Changing an antibody against ribosomal protein uS17, step by step

The target was bacterial uS17, a protein of the small ribosomal subunit. The site lay across several of its strands, the neighboring loops and the C-terminal tail, a surface that mixes charged and nonpolar side chains.

Target sequence: MTDKIRTVQGRVISDKMDKSFTIAIERKVKHPLLGKFIRRTTKLHVHDENNEARLGDWVEIKECRPVSKTKSWTLVRVVEKATIA

The binder was an antibody Fv, made of a heavy and a light variable domain.

Starting sequences: VH: EVQLQESGPSLVKPSQTLSLTCSVTGDSNPRSIWSWIRKFPGNKLEYMGYILLPEYAIYHPSLKSRISITRDTSKNQHYLQLSSVTTEDTATYYCANYPAEYWGEGTLVTVSA VL: DIVLTQSPATLSVTPGDSVSLSCRASQSIRDSLHWYQQKSHESPRLLIKYAKTLLSGIPSRFSGSGSGTDFTLSINSVETEDFGMYFCQQQYSEPLTFGGGTKLEIK

Here is the predicted structure of the unmutated complex.
């Protein structure tokens, strides 16, 4: 069975560390008791070997390893730089 | 064409909360980042802050304890609240995108007893 | 905080002159420097982003140069509509800051 690499997109909310940044990914999930959708934000630590991403950028990331206790995410590309055209 | 318009009171008493609204037309991108910038008497500009996500904004450190920037994407509006104002907060307040390419017309807010 | 020092504070010229406005940063900001024009009773207008990139609709007589700490806005053959205030703004690190401005006025 062949696993497919999936990517996710989100906003860079911290770029204070060398070769890494924090991304925020917003999702709508169904509230288990209320039955309506609520907003959830997941924060992930992402490896950025070349320091390509900056605060405010919209980026695409991928998982580096199979899901486990310690899993890694790495930058695929900067989708939209914070500068507005 | 993207257009921004500030609205709110032009006179606020000390210790009160200044509340301003920015209404946006011509841009429906939910990933747009929105800013508030003010210009003091004497032509000094201060970048007050900007909102990256509905639940995440970045603020100027000197304002962090009393500023709140929020947005309502369904109304295409974003908001500034500045609490505990003093006469030193008298300024023209602008809303803008990030980086600030499109600016509102600005609204003068005077803080006076 | 990154301080942007603009010089001169006031620049008096005759239309047709070519001018250069200086912005110096207190530390390297790479190319993360924007230039704004603000005329009397108007909102600021973005002229140049990232030191050198001219915005659409801005006349080609405007140009930007520099990187690191020293930046220059140049206006080739100033026109009467160009008089007003010019501000630089850095987008390299928080807090975002503006320079004190240069007033371009008619001689």
């Amino acid at each position: 069975m062949t696993d497919k690499i999936r990517t996710v997109q989100g906003r860079v909310i911290s770029d204070k560390m060398d070769k890494s940044f924090t991304i925020a990914i917003e999702r709508k999930v169904k509230h288990p008791l209320l039955g309506k959708f609520i907003r959830r934000t997941t924060k992930l630590h992402v490896h950025d070997e070349n320091n390509e991403a900056r605060l405010g950028d919209w980026v695409e990331i991928k998982e580096c390893r199979p899901v486990s206790k310690t899993k890694s995410w790495t930058l695929v590309r900067v989708v939209e730089k914070a500068t507005i055209a | 064409e993207v257009q921004l318009q500030e609205s709110g009171p032009s006179l606020v008493k000390p210790s009160q909360t200044l509340s301003l609204t920015c209404s946006v037309t011509g841009d429906s991108n939910p990933r747009s980042i929105w800013s508030w910038i003010r210009k003091f008497p004497g032509n000094k500009l201060e970048y007050m802050g900007y909102i990256l996500l509905p639940e995440y904004a970045i603020y100027h450190p000197s304002l962090k304890s009393r500023i709140s920037i929020t947005r309502d994407t369904s109304k295409n509006q974003h908001y500034l609240q500045l609490s505990s104002v003093t006469t030193e907060d008298t300024a023209t307040y602008y809303c803008a995108n990030y980086p600030a390419e499109y600016w509102g017309e600005g609204t003068l807010v005077t803080v006076s007893a | 905080d990154i301080v942007l020092t603009q010089s001169p504070a006031t620049l008096s010229v005759t239309p047709g002159d070519s001018v250069s406005l200086s912005c110096r940063a207190s530390q390297s900001i790479r190319d993360s420097l924007h230039w704004y024009q603000q005329k009397s009773h108007e909102s600021p207008r973005l002229l140049i982003k990232y030191a050198k990139t001219l915005l659409s609709g801005i006349p080609s007589r405007f140009s930007g140069s520099g990187s690191g700490t020293d930046f220059t806005l140049s206006i080739n053959s100033v026109e009467t509509e160009d008089f007003g205030m010019y501000f630089c703004q850095q987008q390299y690190s928080e807090p975002l800051t503006f320079g004190g401005g240069t007033k371009l006025e008619i001689k």

Binder residues carry the prefix H: or L: for the heavy or light chain, and target residues have no prefix. Numbering runs sequentially along each chain rather than by an antibody scheme. All structures and binding outcomes here were computed, not measured.

In the starting model, H:R31, H:I33, H:L52 and H:L53 gathered around the target's R11, with H:R31 also reaching W58 and E80. H:Y98, H:P99 and L:Y50 lay against the tail at A82 and T83, while L:R30 sat close to the like charge of R54.

Step 1 combined H:Y98F and L:S32D, and the predicted effect on affinity was beneficial. H:Y98 had rested on A82, whereas phenylalanine, lacking the hydroxyl, settled against the nonpolar L55. L:S32 had no steady partner, but aspartate formed a salt bridge with R54, despite lying near the acidic D15. L:R30 also paired with D15, and H:L53 reached A24. Either change could have supplied the gain, and both were carried forward.

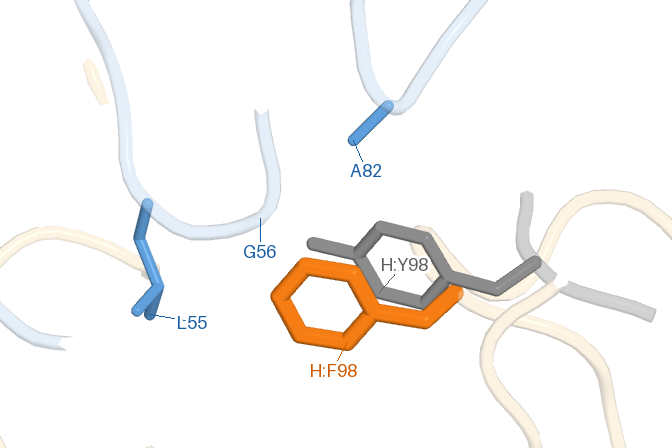
H:Y98F, with the old side chain in gray, the new one in orange and target residues L55, G56 and A82 in blue. Each close-up shows one of several predicted models, with close polar atoms joined by dashes; the text goes by what most predictions agree on, which may be fewer bonds.

After H:I33L, H:I58L and H:P99E in step 2, the binder was expected to bind far more loosely than the best design so far. H:I33 had leaned on R11 and G56, H:P99 had met A82 and T83, and H:I58 had only grazed I13. The variant could not be placed reliably on the target, leaving no new contacts to explain the loss. It was dropped.

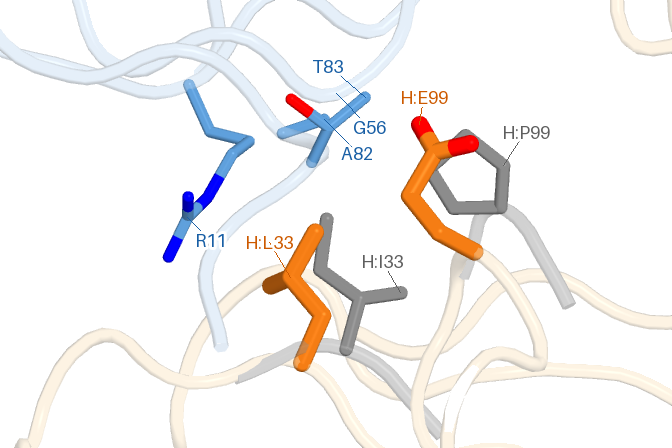
H:I33L and H:P99E with target residues R11, G56, A82 and T83.

In step 3, the modeled complex suggested that H:R31H, L:D31N and L:D32V loosened binding greatly. Histidine kept the backbone hydrogen bond to R11 and the packing against W58, but lost the salt bridge to E80. In the first light-chain loop, neutral residues replaced the aspartates that had paired with R54. Stripping away so much charge pairing at once probably hurt, and none of the changes was kept.

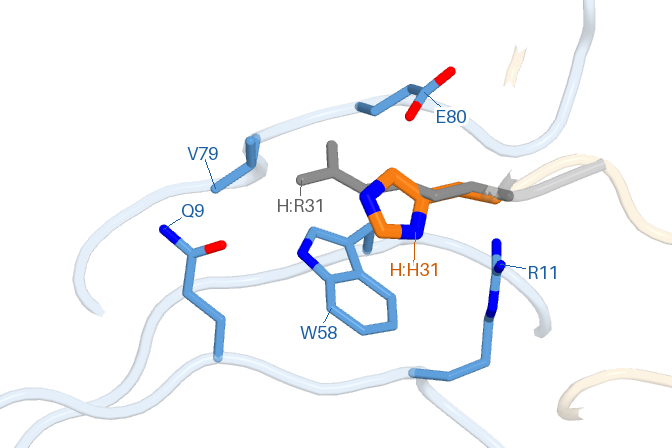
H:R31H with target residues R11, W58 and E80.

The step 4 binder, bearing H:N29R, H:P99T and L:Y92D, was predicted to engage the target less tightly than the best design so far. H:R29 turned a hydrogen bond with E80 into a salt bridge, and H:E101 reached I84. However, threonine held only T83 where proline had also covered A82, and L:D92 lost tyrosine's hydrogen bond to the K16 backbone. An acid near D15 may also have been unwelcome. The set was discarded.

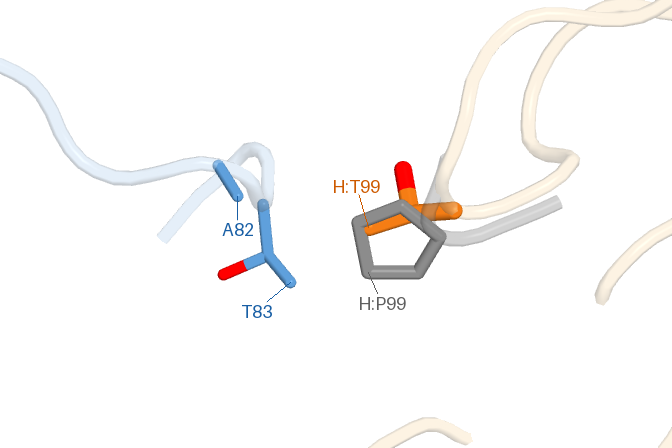
H:P99T with target residues A82 and T83.

H:E55D and H:F98N, in step 5, appeared to impair predicted binding severely. H:E55 had only skimmed E26 and R39, and aspartate did little more at T41. In the third heavy-chain loop, asparagine gave up phenylalanine's packing against L55 and scarcely reached A82. A small polar group plausibly suited this nonpolar patch poorly, though its effect was not isolated. Neither change stayed.

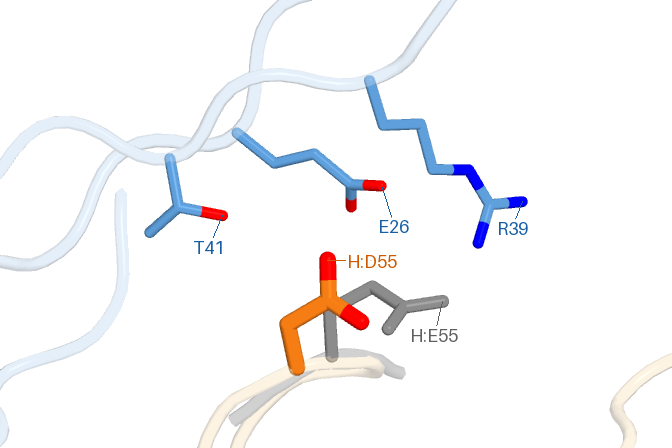
H:E55D with target residues E26, R39 and T41.

Step 6 paired H:L53Y with H:F98V, and the computed effect on affinity was strongly detrimental. H:L53 had fitted against R11 and A24, and H:F98 against L55. Tyrosine may have been too bulky or valine too short, but with no dependable model of the new complex, these remained guesses. The pair was set aside.

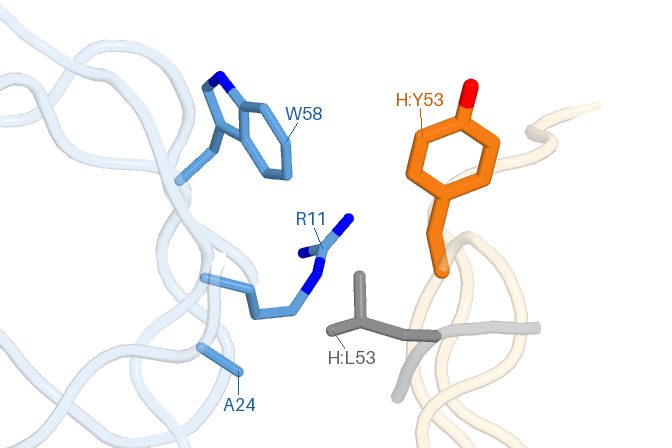
H:L53Y with target residues R11, A24 and W58.

After step 7 introduced H:L53E, H:P54L and L:Y92W, predicted binding was much weaker, and the changes were dropped. The new contacts looked reasonable: H:E53 formed a salt bridge with R11, H:L54 touched A24 as well as E26, and L:W92 lay against K16. Yet leucine's packing on R11 and A24 was gone, as were the backbone hydrogen bond from H:L52 to R11 and tyrosine's bond to the K16 backbone. A new charge pair apparently could not make up for that close fit.

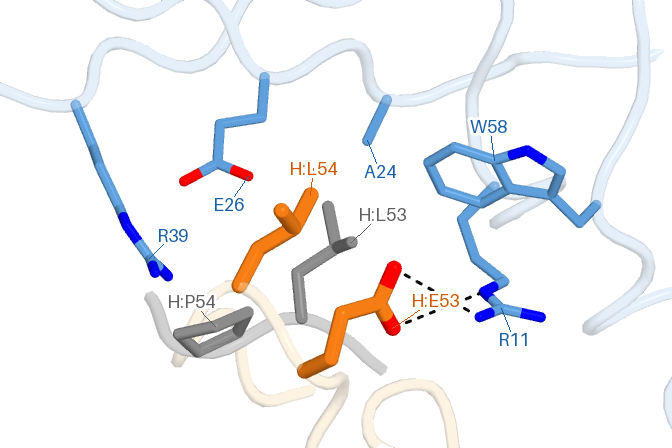
H:L53E and H:P54L with target residues R11, A24 and E26.

For step 8, modeling suggested that H:L52E, L:D31G and L:Y50D loosened binding sharply. H:L52 had packed against R11 and I13 and made a backbone hydrogen bond to R11. L:D31 had paired with R54, and L:Y50 had covered R54 and T83. Disturbing the partners of both arginines may have been too much, but no credible bound arrangement emerged to show it. The best design so far stood.

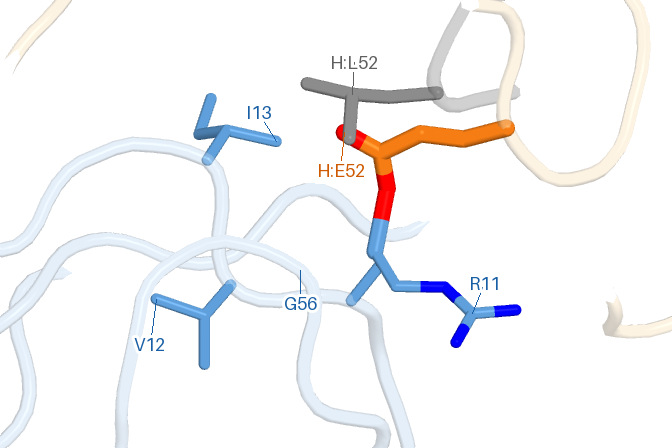
H:L52E with target residues R11, V12, I13 and G56.

With L:D32S and L:Y92R in step 9, the binder was expected to hold the target about as tightly as the best design so far. Returning to serine removed a salt bridge to R54. Meanwhile L:R92 kept tyrosine's hydrogen bond to the K16 backbone, packed against K16, and engaged both the backbone and the charge of D15. L:R30 switched from D15 to D18. Gain and loss may have canceled, and the pair was not adopted.

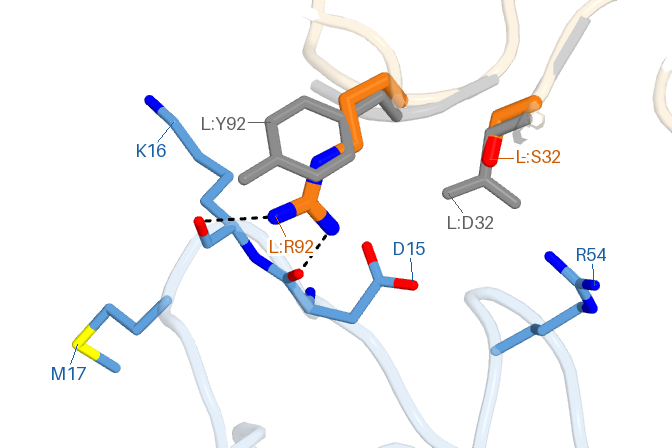
L:Y92R and L:D32S with target residues D15, K16 and R54.

In step 10, H:I33E and L:Y50Q appeared to weaken modeled binding greatly. Both put polar side chains where packing had been, H:I33 against R11 and G56 and L:Y50 against R54 and T83. Glutamate beside R11 might sound attractive, but burying a charge is costly unless it pairs well. The variant's placement was too uncertain to check that idea, and it was dropped.

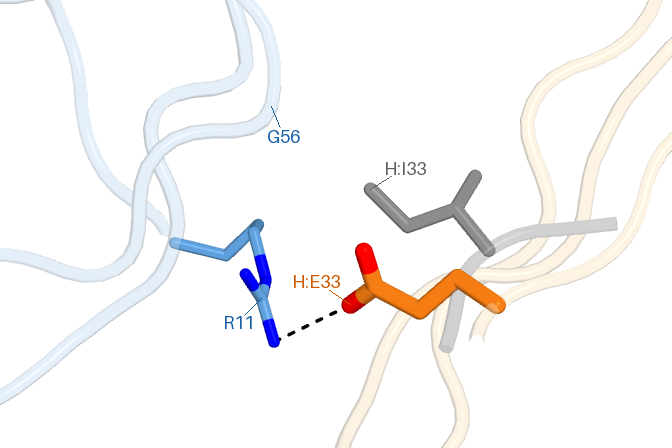
H:I33E with target residues R11 and G56.

Step 11 tried H:P54N with L:Q91F, and the expected effect on affinity was very unfavorable. H:P54 had rested against E26, while L:Q91 had just brushed L55. Losing proline could have slackened the second heavy-chain loop, and phenylalanine could have crowded its surroundings, but there was no trustworthy complex to inspect. Neither was retained.

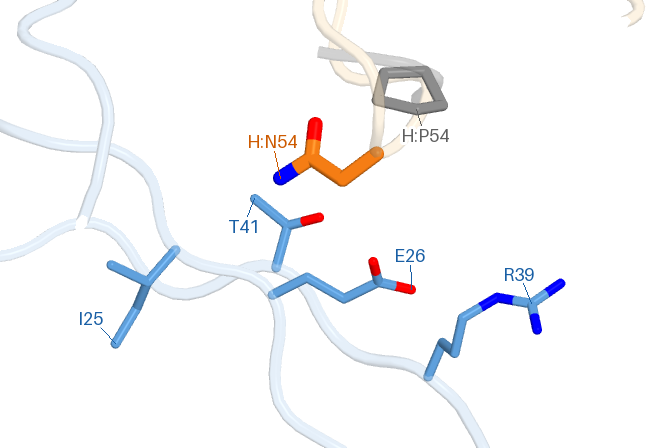
H:P54N with target residues E26, R39 and T41.

After H:E55S and L:Y50L in step 12, the binder was predicted to bind more tightly. Glutamate had hovered near E26, another acid, whereas the small, neutral serine hydrogen-bonded to E26 and T41. Leucine kept tyrosine's contact with T83 but let go of R54. Around it, the light chain gained a broader hold on the tail: L:K49 met I84, L:T53 met A85, and L:Q91 hydrogen-bonded to T83. These gains seemingly outweighed the packing lost between H:L52 and I13 and between H:P99 and A82. Both changes joined the best design so far.

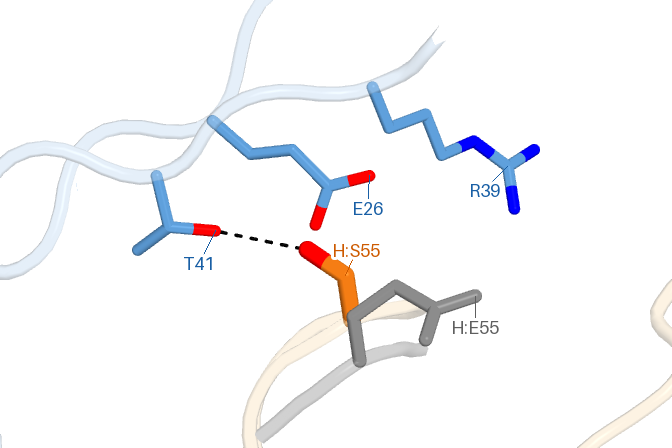
H:E55S with target residues E26, R39 and T41.

The modeled complex in step 13 suggested that H:R31Y and H:F98M left binding about the same. Tyrosine preserved the backbone hydrogen bond to R11 and the contact with W58, and packed against E80 in place of the salt bridge, so that charge pair seemed replaceable. Methionine only grazed L55 and A82, where phenylalanine had packed, while H:L52 regained I13. The contacts did not fully explain this tolerance, and the changes were not kept.

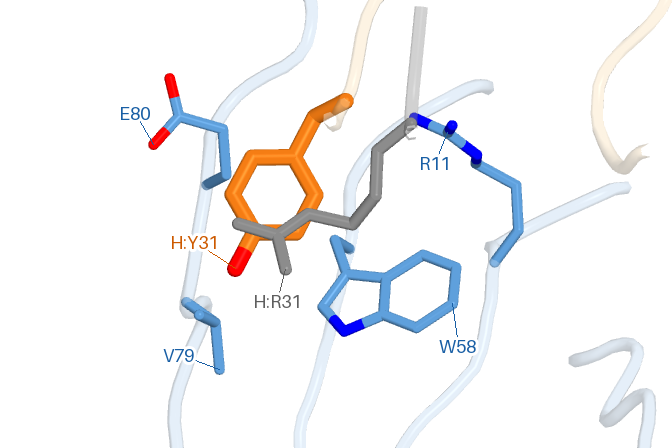
H:R31Y with target residues R11, W58 and E80.

In step 14, the binder bearing H:S28V, L:K49R and L:Y92R was computed to engage the target more tightly than the best design so far. Neither H:S28 nor H:V28 made a lasting target contact. The framework residue L:R49 kept lysine's packing and backbone hydrogen bond at I84 but left T83 and A85. The clearest gain was at L:R92: where tyrosine had by now only skirted D15 and K16, arginine hydrogen-bonded to their backbones, paired with D15 and lay along K16. L:R30 again moved to D18. Unlike in step 9, L:D32 remained to pair with R54, which may explain the different result. All three changes were carried forward.

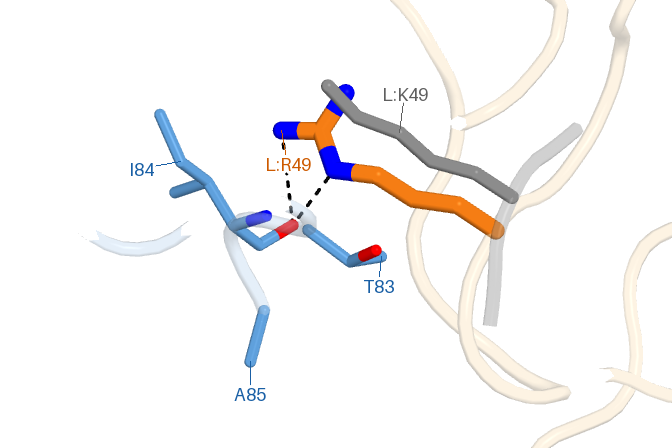
L:K49R with target residues T83, I84 and A85.

H:P99L and L:L50Y, in step 15, appeared to impair predicted binding. H:L99 touched T83 just as proline had. L:L50 had by then spanned R54, T83 and A85, but tyrosine met only R54, and L:R49 lost its hydrogen bond to the I84 backbone. New heavy-chain contacts with A85 apparently did not compensate, and the pair was rejected.

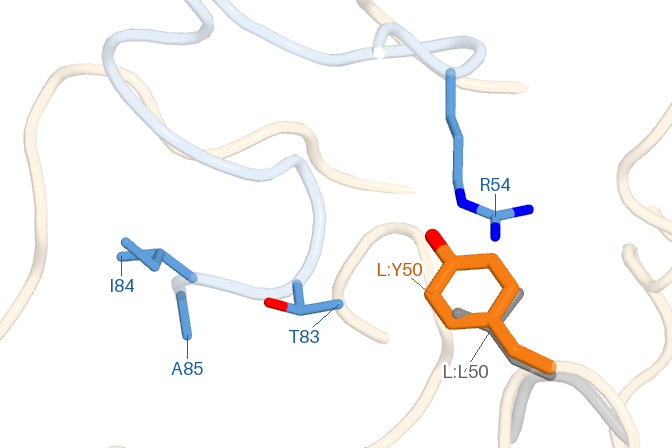
L:L50Y with target residues R54, T83, I84 and A85.

Step 16 combined L:L50Y with L:Q91S, and the predicted effect on affinity was detrimental. This time tyrosine reached R54 and T83 but still missed A85, and the shorter serine lost glutamine's hydrogen bond to T83. L:R49 and L:T53 also stopped packing against I84 and A85, respectively. A weaker hold on the tail was the likely cost, and neither change stayed.

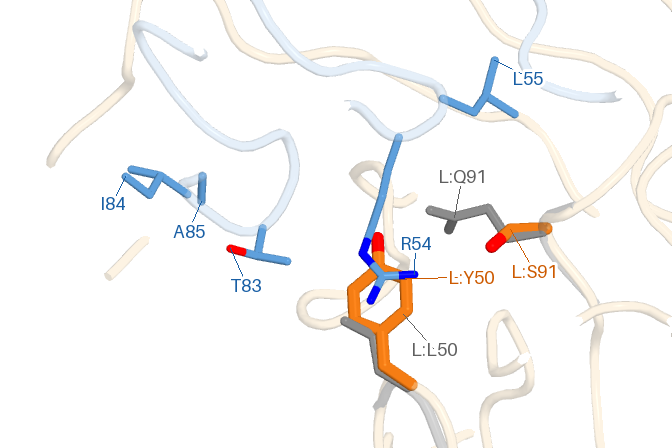
L:L50Y and L:Q91S with target residues R54, L55, T83, I84 and A85.

After H:P54G and L:L50T in step 17, the binder was expected to bind more loosely. Glycine made a backbone hydrogen bond to E26 but gave up proline's packing against E26 and R39. Threonine hardly reached R54 and lost T83 and A85, while neighboring contacts with the tail and the L:R30 salt bridge to D18 also disappeared. Both replacements may have been too small to fill their places, and they were dropped.

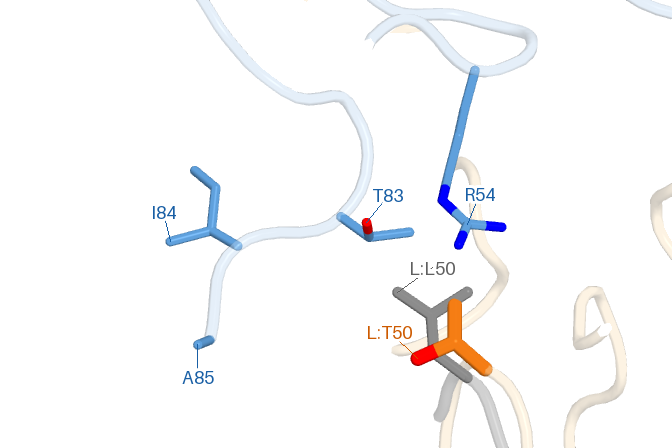
L:L50T with target residues R54, T83, I84 and A85.

The best design overall came from step 14 and carried H:S28V, H:E55S, H:Y98F, L:S32D, L:K49R, L:Y50L and L:Y92R. Its predicted binding was far better than that of the starting antibody, although confidence in the modeled interface was only moderate.

Final sequences: VH: EVQLQESGPSLVKPSQTLSLTCSVTGDVNPRSIWSWIRKFPGNKLEYMGYILLPSYAIYHPSLKSRISITRDTSKNQHYLQLSSVTTEDTATYYCANFPAEYWGEGTLVTVSA VL: DIVLTQSPATLSVTPGDSVSLSCRASQSIRDDLHWYQQKSHESPRLLIRLAKTLLSGIPSRFSGSGSGTDFTLSINSVETEDFGMYFCQQQRSEPLTFGGGTKLEIK

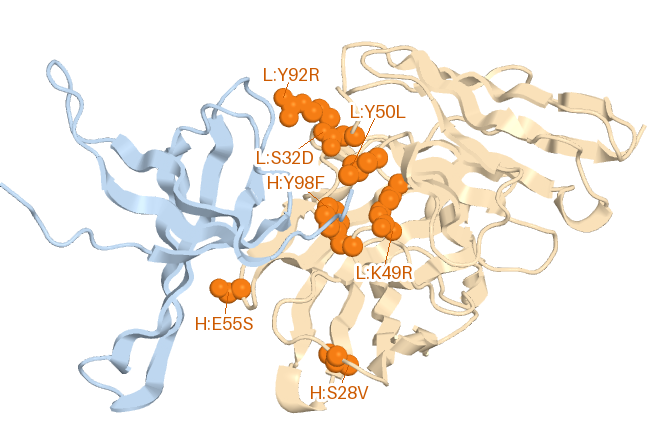
The whole final complex, with the target in pale blue, the binder in pale orange and side chains that differ from the start as orange spheres.

Because changes always came in groups, the preference at any single position is an inference. On the target's strands, the predictions favored nonpolar packing around R11 from H:I33, H:L52 and H:L53, with arginine or tyrosine at H:31 against W58 and E80. Beside E26 they favored proline at H:54 and a small hydrogen-bonding serine at H:55. Near L55 and A82 they favored a large nonpolar residue at H:98, with phenylalanine retained and methionine apparently tolerated.

On the loops, the predictions favored matched charges: aspartates at L:31 and L:32 for R54, and arginines at L:92 and L:30 for D15 and D18. The tail was best served by leucine at L:50, proline at H:99, glutamine at L:91 and a long basic side chain at L:49. The combinations they disfavored put acids into the nonpolar cluster around R11, shrank H:98, replaced either proline, removed both acidic partners of R54, or loosened the light chain's hold on T83 through A85.